# Changing a minibinder against a HEAT-repeat lyase

The target is a lyase containing a HEAT-repeat domain, from Burkholderiales.

Target sequence, possibly one domain of the protein: MQEADNSKIRDLLWLNLQESEDDVRGEALMGLAFRKDKRIIPVLLELLDDDCRIFELNAAESIASPLLLERLNTIEKSVAGDDSIDSYWYRCLVDAIAKCSHTHIQEQPSLLGT

Starting binder sequence: SSKALLLYLLFLNGRLGAKELGLSEEEFEEKKAEVDRLVESGESVSSAFRRVFGEYFPFFFFARRR

In silico complex, binder last:
């Protein structure tokens, strides 16, 4: 999807990270992630945990930053093998790790061998 | 309102669907095609969205041009 992206749109999305309605905040986060606005990386580090919403996992997948890997891997380790974890949620977590790892691998070509 | 804002954010992100508006899939696709035609003719995305979907955002979007 080639959606509009300019400073006015990003300012609107950024402002809405502070809205009281959860769905508005989540959609604003997704919008900044789709547009690769790296300002959301510290926000994601605060929000990502083993009980976070799908919004946070999808945003992490979309921004695809290796700066999120330590947190995402910690979460995955804490929930691995737990049959009570929702399977769709877990798949979103794995997808986010994969995207962030792909970026990391390109920065460190020997990662798979080390 | 928060509802109208959510629907516009969903649209900006390519995530607005028929169910959010109480439309059939066919009706929704027709409205999306109309937005595309208006944008192709030179309208801004926000203006085209407001014209086609404005009945779901009656006052909020129209007031943004103060």
């Amino acid at each position: 999807m080639q959606e509009a992206d300019n400073s006015k749109i990003r300012d609107l999305l950024w402002l809405n990270l502070q809205e009281s309605e959860d769905d508005v905040r989540g959609e604003a986060l997704m919008g900044l992630a789709f547009r690769k606005d790296k300002r959301i990386i510290p926000v994601l580090l605060e929000l990502l945990d083993d009980d976070c919403r799908i919004f946070e996992l999808n945003a992490a997948e979309s921004i695809a930053s290796p700066l999120l890997l330590e947190r995402l891997n910690t979460i995955e380790k804490s929930v691995a093998g737990d049959d009570s974890i929702d399977s769709y949620w877990y798949r979103c977590l794995v997808d986010a790790i994969a995207k962030c790892s792909h970026t990391h691998i390109q920065e460190q070509p020997s990662l798979l061998g080390t | 309102s928060s509802k109208a804002l959510l629907l516009y954010l969903l649209f900006l992100n390519g995530r607005l669907g028929a169910k959010e508006l109480g439309l059939s899939e066919e009706e929704f696709e027709e409205k999306k095609a109309e937005v595309d035609r208006l944008v192709e003719s030179g309208e801004s995305v926000s203006s085209a969205f407001r014209r086609v979907f404005g009945e779901y955002f009656p006052f909020f979007f129209f007031a943004r041009r103060r």

Every structure here is computed, and every statement about binding is inferred from those models rather than measured.

1. The first mutant combines L6I and G14M, and predicted binding is much weaker than for the starting design. Binder L6, in helix 1, originally rests against target D23, V24 and E27, while G14, in the following loop, grazes target E3. Isoleucine branches closer to the backbone than leucine, and methionine restricts a turn more than glycine. Either could matter, but the mutant cannot be placed reliably on the target.

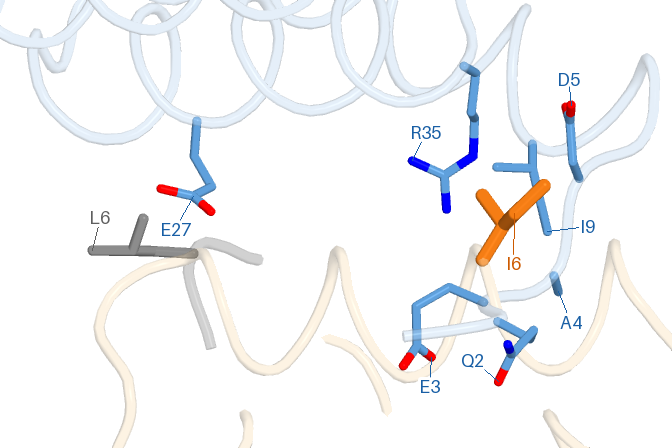
L6I is overlaid on the earlier pose near target E27 and R35, with the old side chain gray, the new one orange and target residues blue. In every panel, a dashed line is a polar contact in that particular model; the text follows the consensus of the predictions, so the two can differ.

2. With L6Y, L12H and N13Q, all in helix 1, predicted binding is again much weaker. In the starting binder, L12 lies against target I9 and hydrogen-bonds through its backbone to target R35. Binder N13 hydrogen-bonds to R35 and to E27, including the E27 backbone. A longer amide may spoil that geometry, and rings at positions 6 and 12 may fit poorly, but the model is too uncertain to tell.

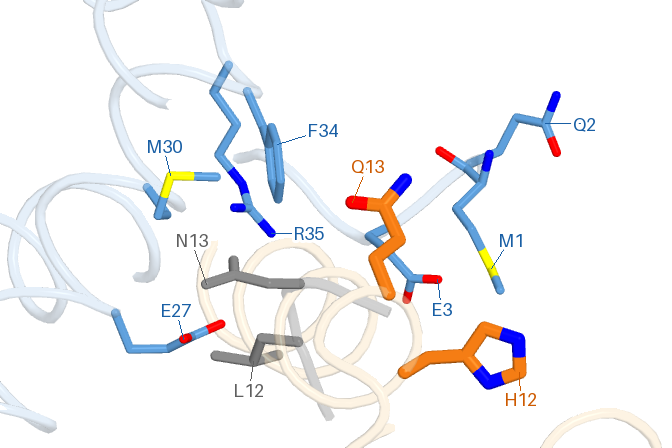
N13Q and L12H are overlaid on the earlier pose near target E27, F34 and R35.

3. Pairing L6M with G14E also gives much weaker predicted binding, with no dependable placement. Methionine keeps binder position 6 hydrophobic but changes its shape, while glutamate brings a negative charge near target E3. The same two positions change as in mutant 1, so their effects remain entangled.

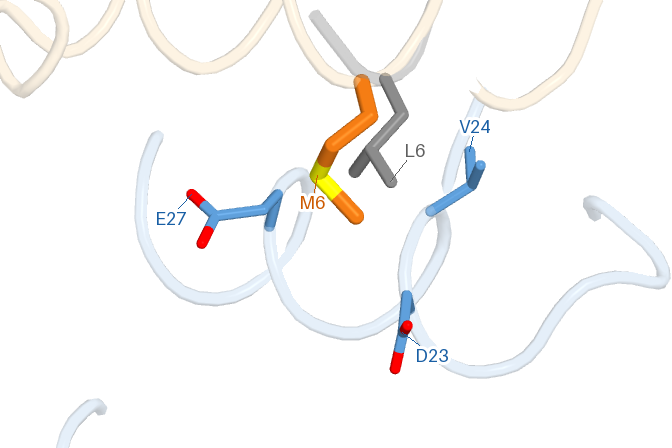
L6M is shown with target D23, V24 and E27.

4. The changes L10M, F11R and R15Y leave predicted binding much weaker. In helix 1 of the starting binder, L10 leans on target E27 and F11 has no lasting target contact. Binder R15, in the loop, touches target E27 and F34 and forms a salt bridge with E27. Tyrosine cannot supply that charge pairing, a plausible cost, although no trustworthy complex emerges to confirm it.

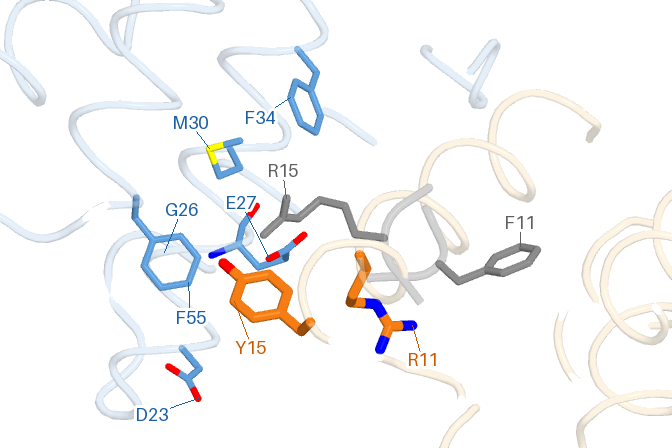
R15Y and F11R are overlaid on the earlier pose near target E27, M30 and F34.

5. This mutant carries Y8W, L10R and F11R, and predicted binding is far weaker, with the binder's position unresolved. Tryptophan enlarges the ring that meets target L12, and the arginines replace hydrophobic residues in helix 1. F11R is shared with mutant 4, hinting that F11 may support the binder's own fold, but neither mutant isolates it. The starting design remains the running best.

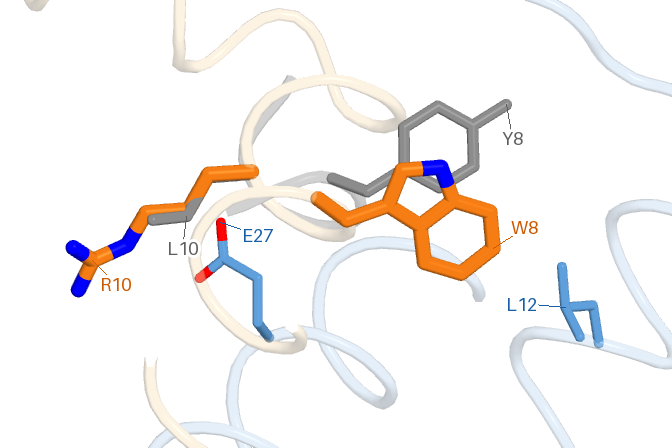
L10R and Y8W are shown with target L12 and E27.

6. Combining L10M with F61K makes predicted binding stronger, and both changes are carried forward. Binder M10 lies against target E27 as leucine did, suggesting that either nonpolar chain can cover the glutamate's carbon stem. Position 61, in the binder's tail, has no regular target contact before or after. Binder N13 and R15 lose touch with target F34, so the contacts do not explain the gain.

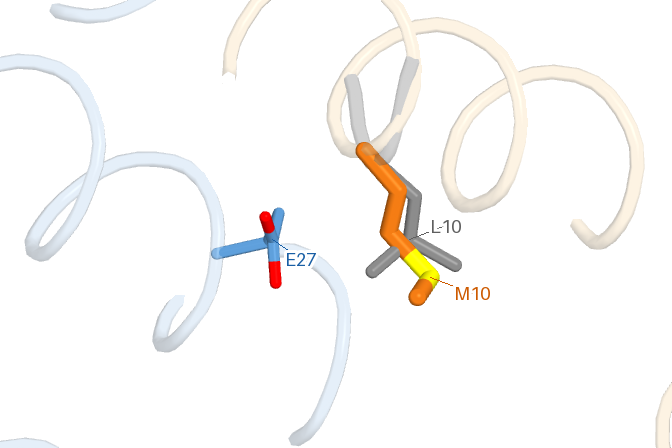
L10M is shown with target E27.

7. With S2V and M10K, predicted binding is essentially unchanged, and mutant 6 stays the running best. Early in helix 1, binder S2 only brushes target E21 and V24, whereas valine settles against E21. K10 keeps the contact with target E27, perhaps because lysine also has a long carbon chain. Binder N13 and R15 regain target F34, and R15 reaches M30, without a net benefit.

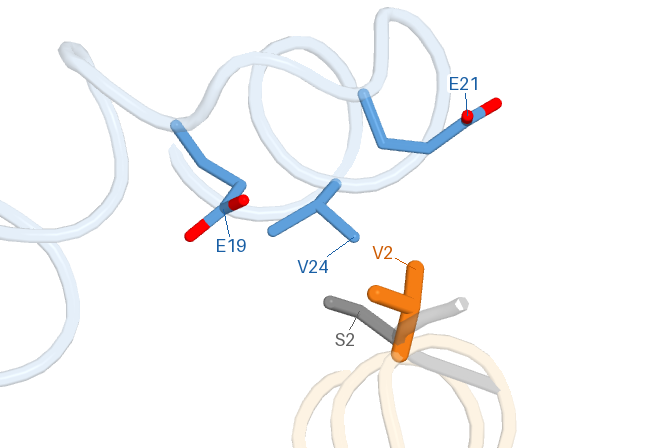
S2V is shown with target E19, E21 and V24.

8. Introducing S1D, L5F and L6F produces weaker predicted binding. The binder's first residue stays clear of the target. In helix 1, L5 touches target E19 and V24, whereas F5 meets target L12, N16 and V24. F6 keeps D23 and E27 but loses V24. The binder shifts, and its L9 leaves target N16, suggesting that the rings are too bulky for the original fit.

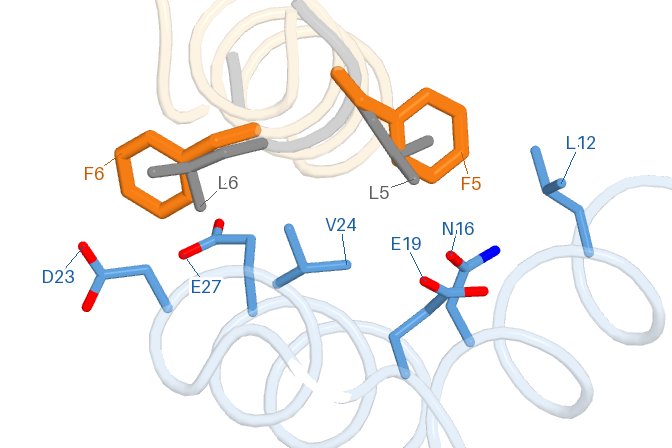
L6F and L5F are shown with target L12, N16, E19, D23, V24 and E27.

9. The next changes are V45Y and Y56H, both in helix 3. Predicted binding is stronger, and this mutant becomes the running best. Neither position contacts the target consistently, before or after, although binder N13 and R15 recover target F34. That contact also returned in mutant 7 with no net gain, so the cause of the improvement is unclear.

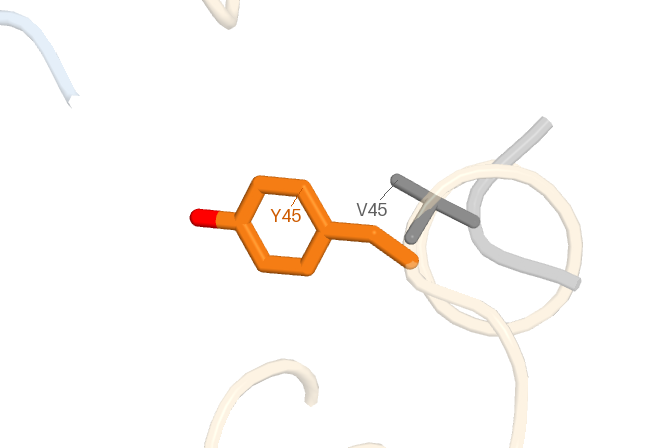
V45Y is shown, with no target residue close enough to be drawn.

10. Adding Y8L and R65D strengthens predicted binding further, and both are kept. Binder L8 preserves tyrosine's contact with target L12, now as a pairing of two leucines. D65, in the tail, gives up arginine's salt bridge to target D86. Meanwhile binder Y45 hydrogen-bonds to target N6 and lies against K8 and I9. The smaller residue at position 8 may let Y45 approach, though the two changes are not tested separately.

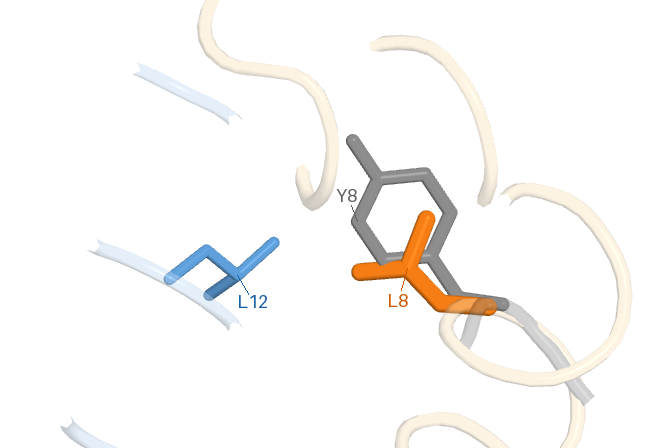
Y8L is shown with target L12.

11. For L6A with M10L, predicted binding is weaker. Binder L6 spans target D23, V24 and E27, but alanine only skims V24. Leucine at position 10 retains the E27 contact, while binder Y45 loses target K8. The surface left uncovered by alanine is the likelier cause, although reversing L10M may contribute.

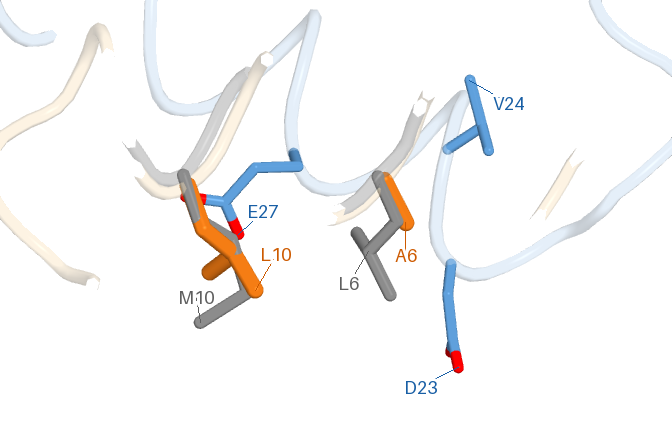
L6A and M10L are shown with target D23, V24 and E27.

12. Together, L5T, G17S and D65R give stronger predicted binding, and all enter the running best. Binder L5 rests against target N16, E19 and V24, while the smaller threonine only brushes N16 and V24. Loop position 17 has no persistent target contact either way, and the restored R65 does not recover its salt bridge. A small polar residue may suit this largely polar patch, but no new contact accounts for the gain.

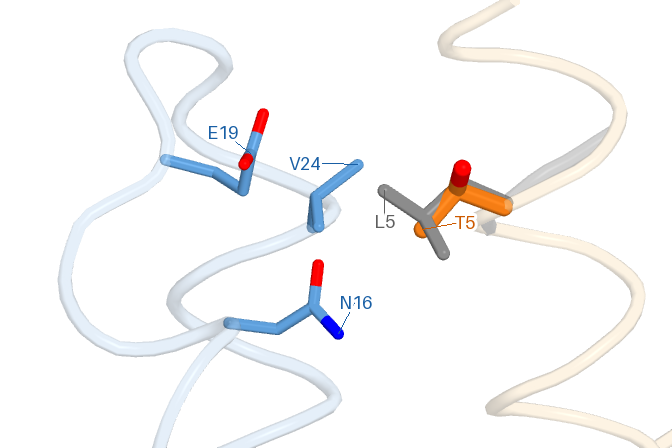
L5T is shown with target N16, E19 and V24.

13. Changing T5V and G14L leads to much weaker predicted binding. Valine resembles threonine in shape and makes the same light contacts with target N16 and V24. L14 loses glycine's faint touch on target E3, and the binder moves. Its L16 now meets target F34 and R35, but its R15 loses the E27 salt bridge and its Y45 the hydrogen bond to N6. Glycine may permit a turn out of helix 1 that leucine resists.

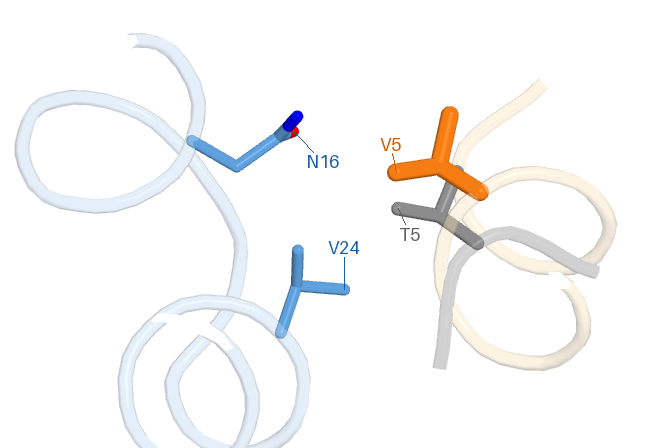
T5V is shown with target N16 and V24.

14. The mutant with L6Q and G14Y likewise has much weaker predicted binding. Polar glutamine makes only glancing contact with target D23, V24 and E27, where leucine sat snugly. Binder Y14 hydrogen-bonds to the backbone of target Q2 and touches F34. These additions apparently cannot offset looser packing at position 6, the loss of glycine, or both.

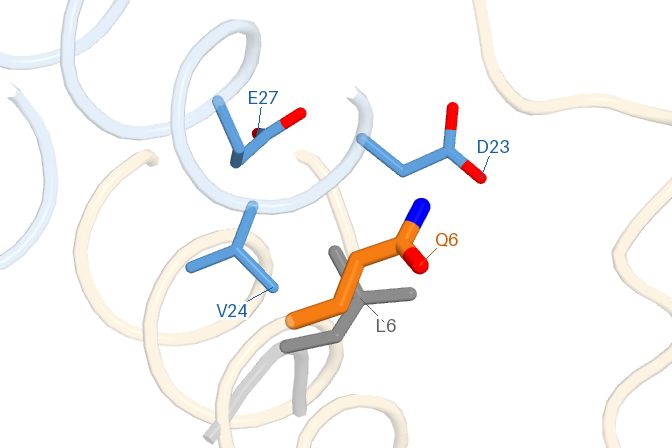
L6Q is shown with target D23, V24 and E27.

15. When L6F accompanies G14L, predicted binding is much weaker. Binder F6 misses target V24, as in mutant 8, and L14 finds no stable partner. The binder shifts, bringing its L16 against target A4, F34 and R35 and breaking the R15 salt bridge and the Y45 hydrogen bond. Mutant 13 suffers the same losses, which points to the shared G14L.

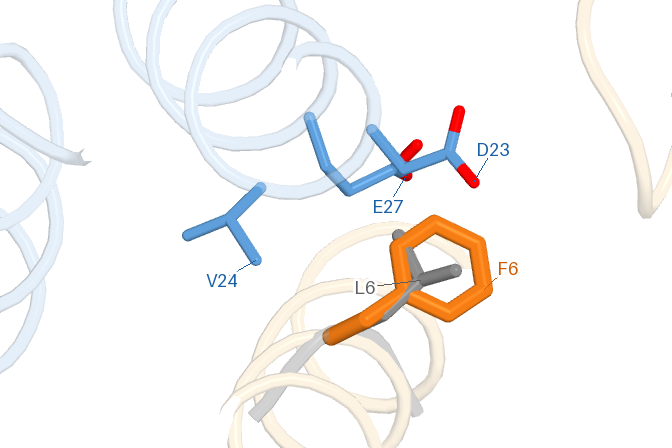
L6F is shown with target D23, V24 and E27.

16. With F11N and K32Q, predicted binding is weaker. Binder N11 grazes target Q2, where phenylalanine had no regular contact. In helix 2, glutamine removes lysine's positive charge and its slight contact with target E3. Binder L8 also parts from target L12. Lost charge attraction or poorer support for helix 1 could be responsible.

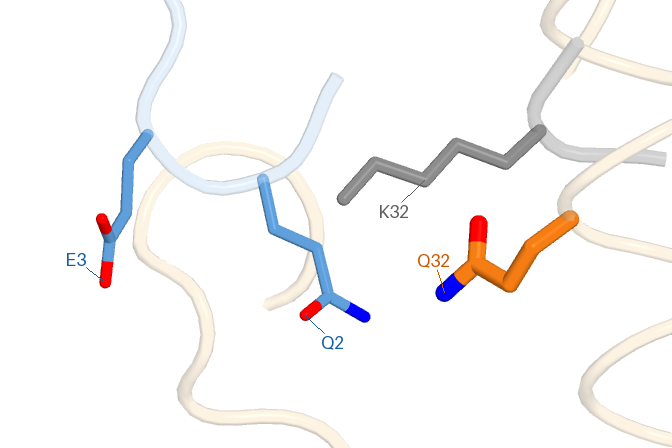
K32Q is shown with target Q2 and E3.

17. The changes L12A and R66Y weaken predicted binding. Binder A12 keeps the backbone hydrogen bond to target R35, which needs no particular side chain, but is too short to reach I9. At the binder's end, Y66 keeps arginine's contact with target I54 and adds Y88. Binder Y45 loses its bond to target N6. The lost contacts around I9 plausibly outweigh the addition at the tail.

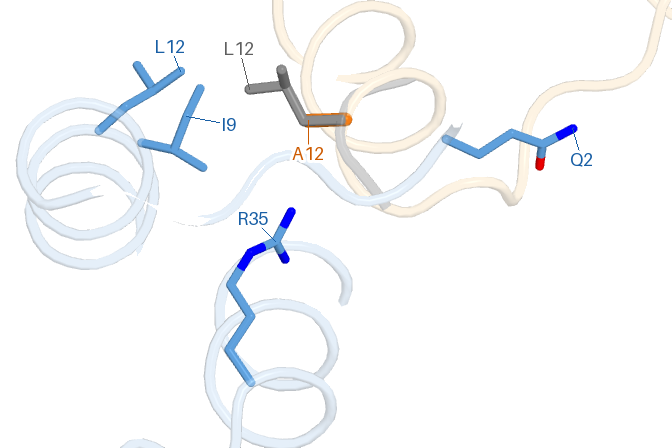
L12A is shown with target Q2, I9, L12 and R35.

18. Restoring the starting residues through S17G, Y45V and H56Y yields weaker predicted binding. Binder positions 17 and 56 remain without lasting target contacts, but V45 loses tyrosine's hydrogen bond to target N6 and its packing against K8 and I9. Binder L8 also leaves target L12, while R15 gains M30. This supports a role for tyrosine's reach and hydroxyl group, without isolating it.

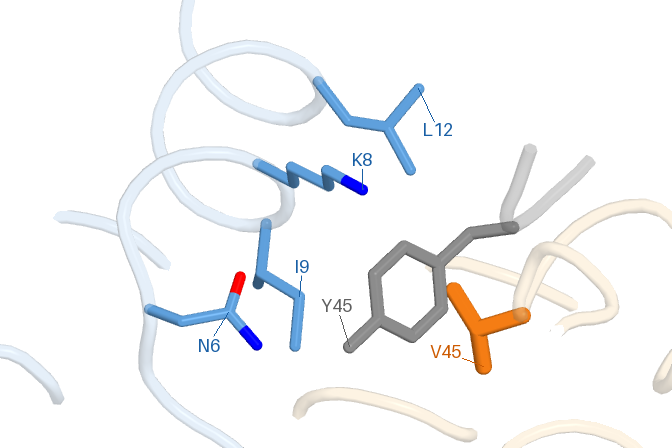
Y45V is shown with target N6, K8, I9 and L12.

Mutant 12 is the best design overall, with a confidently modelled interface and much stronger predicted binding than the start. It carries L5T, Y8L, L10M, G17S, V45Y, Y56H and F61K.

Final binder sequence: SSKATLLLLMFLNGRLSAKELGLSEEEFEEKKAEVDRLVESGESYSSAFRRVFGEHFPFFKFARRR

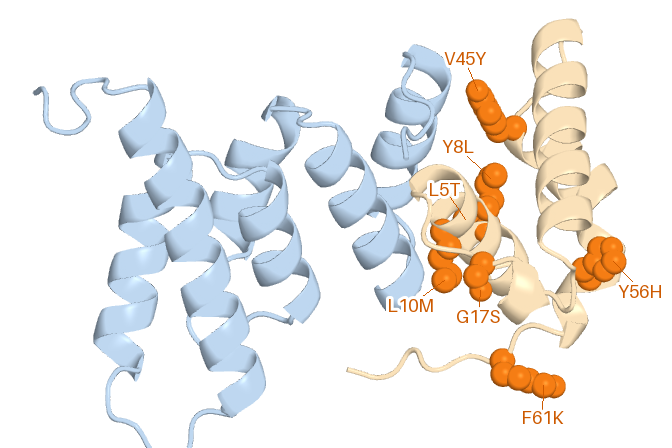
The final complex shows the target in pale blue and the binder in pale orange, with side chains that differ from the start as orange spheres.

For this target, the predictions favor a binder helix that presents medium-sized hydrophobic side chains. Binder L6 covers target D23, V24 and E27; L8 meets target L12; L9, never varied, lies against target L12, L13, N16, E27 and A28; and L12 covers target I9. Position 10 accepts a long chain such as methionine against target E27, while position 5 can be small and polar.

The favored polar contacts center on target E27 and R35. Binder N13 hydrogen-bonds to both, the backbone of binder L12 bonds to R35, and binder R15 supplies the salt bridge to E27. From helix 3, tyrosine at position 45 adds a hydrogen bond to target N6 and packing against K8 and I9. At the edges, binder S2 touches target E21 and R66 touches target I54.

The predictions argue against replacing binder G14, L6 or F11, shortening binder L12, or removing the charge of R15, although each of these changes is seen only alongside others. Extra contacts with target F34 appear to be a poor trade when they come with a shifted binder and broken bonds to target E27 and N6.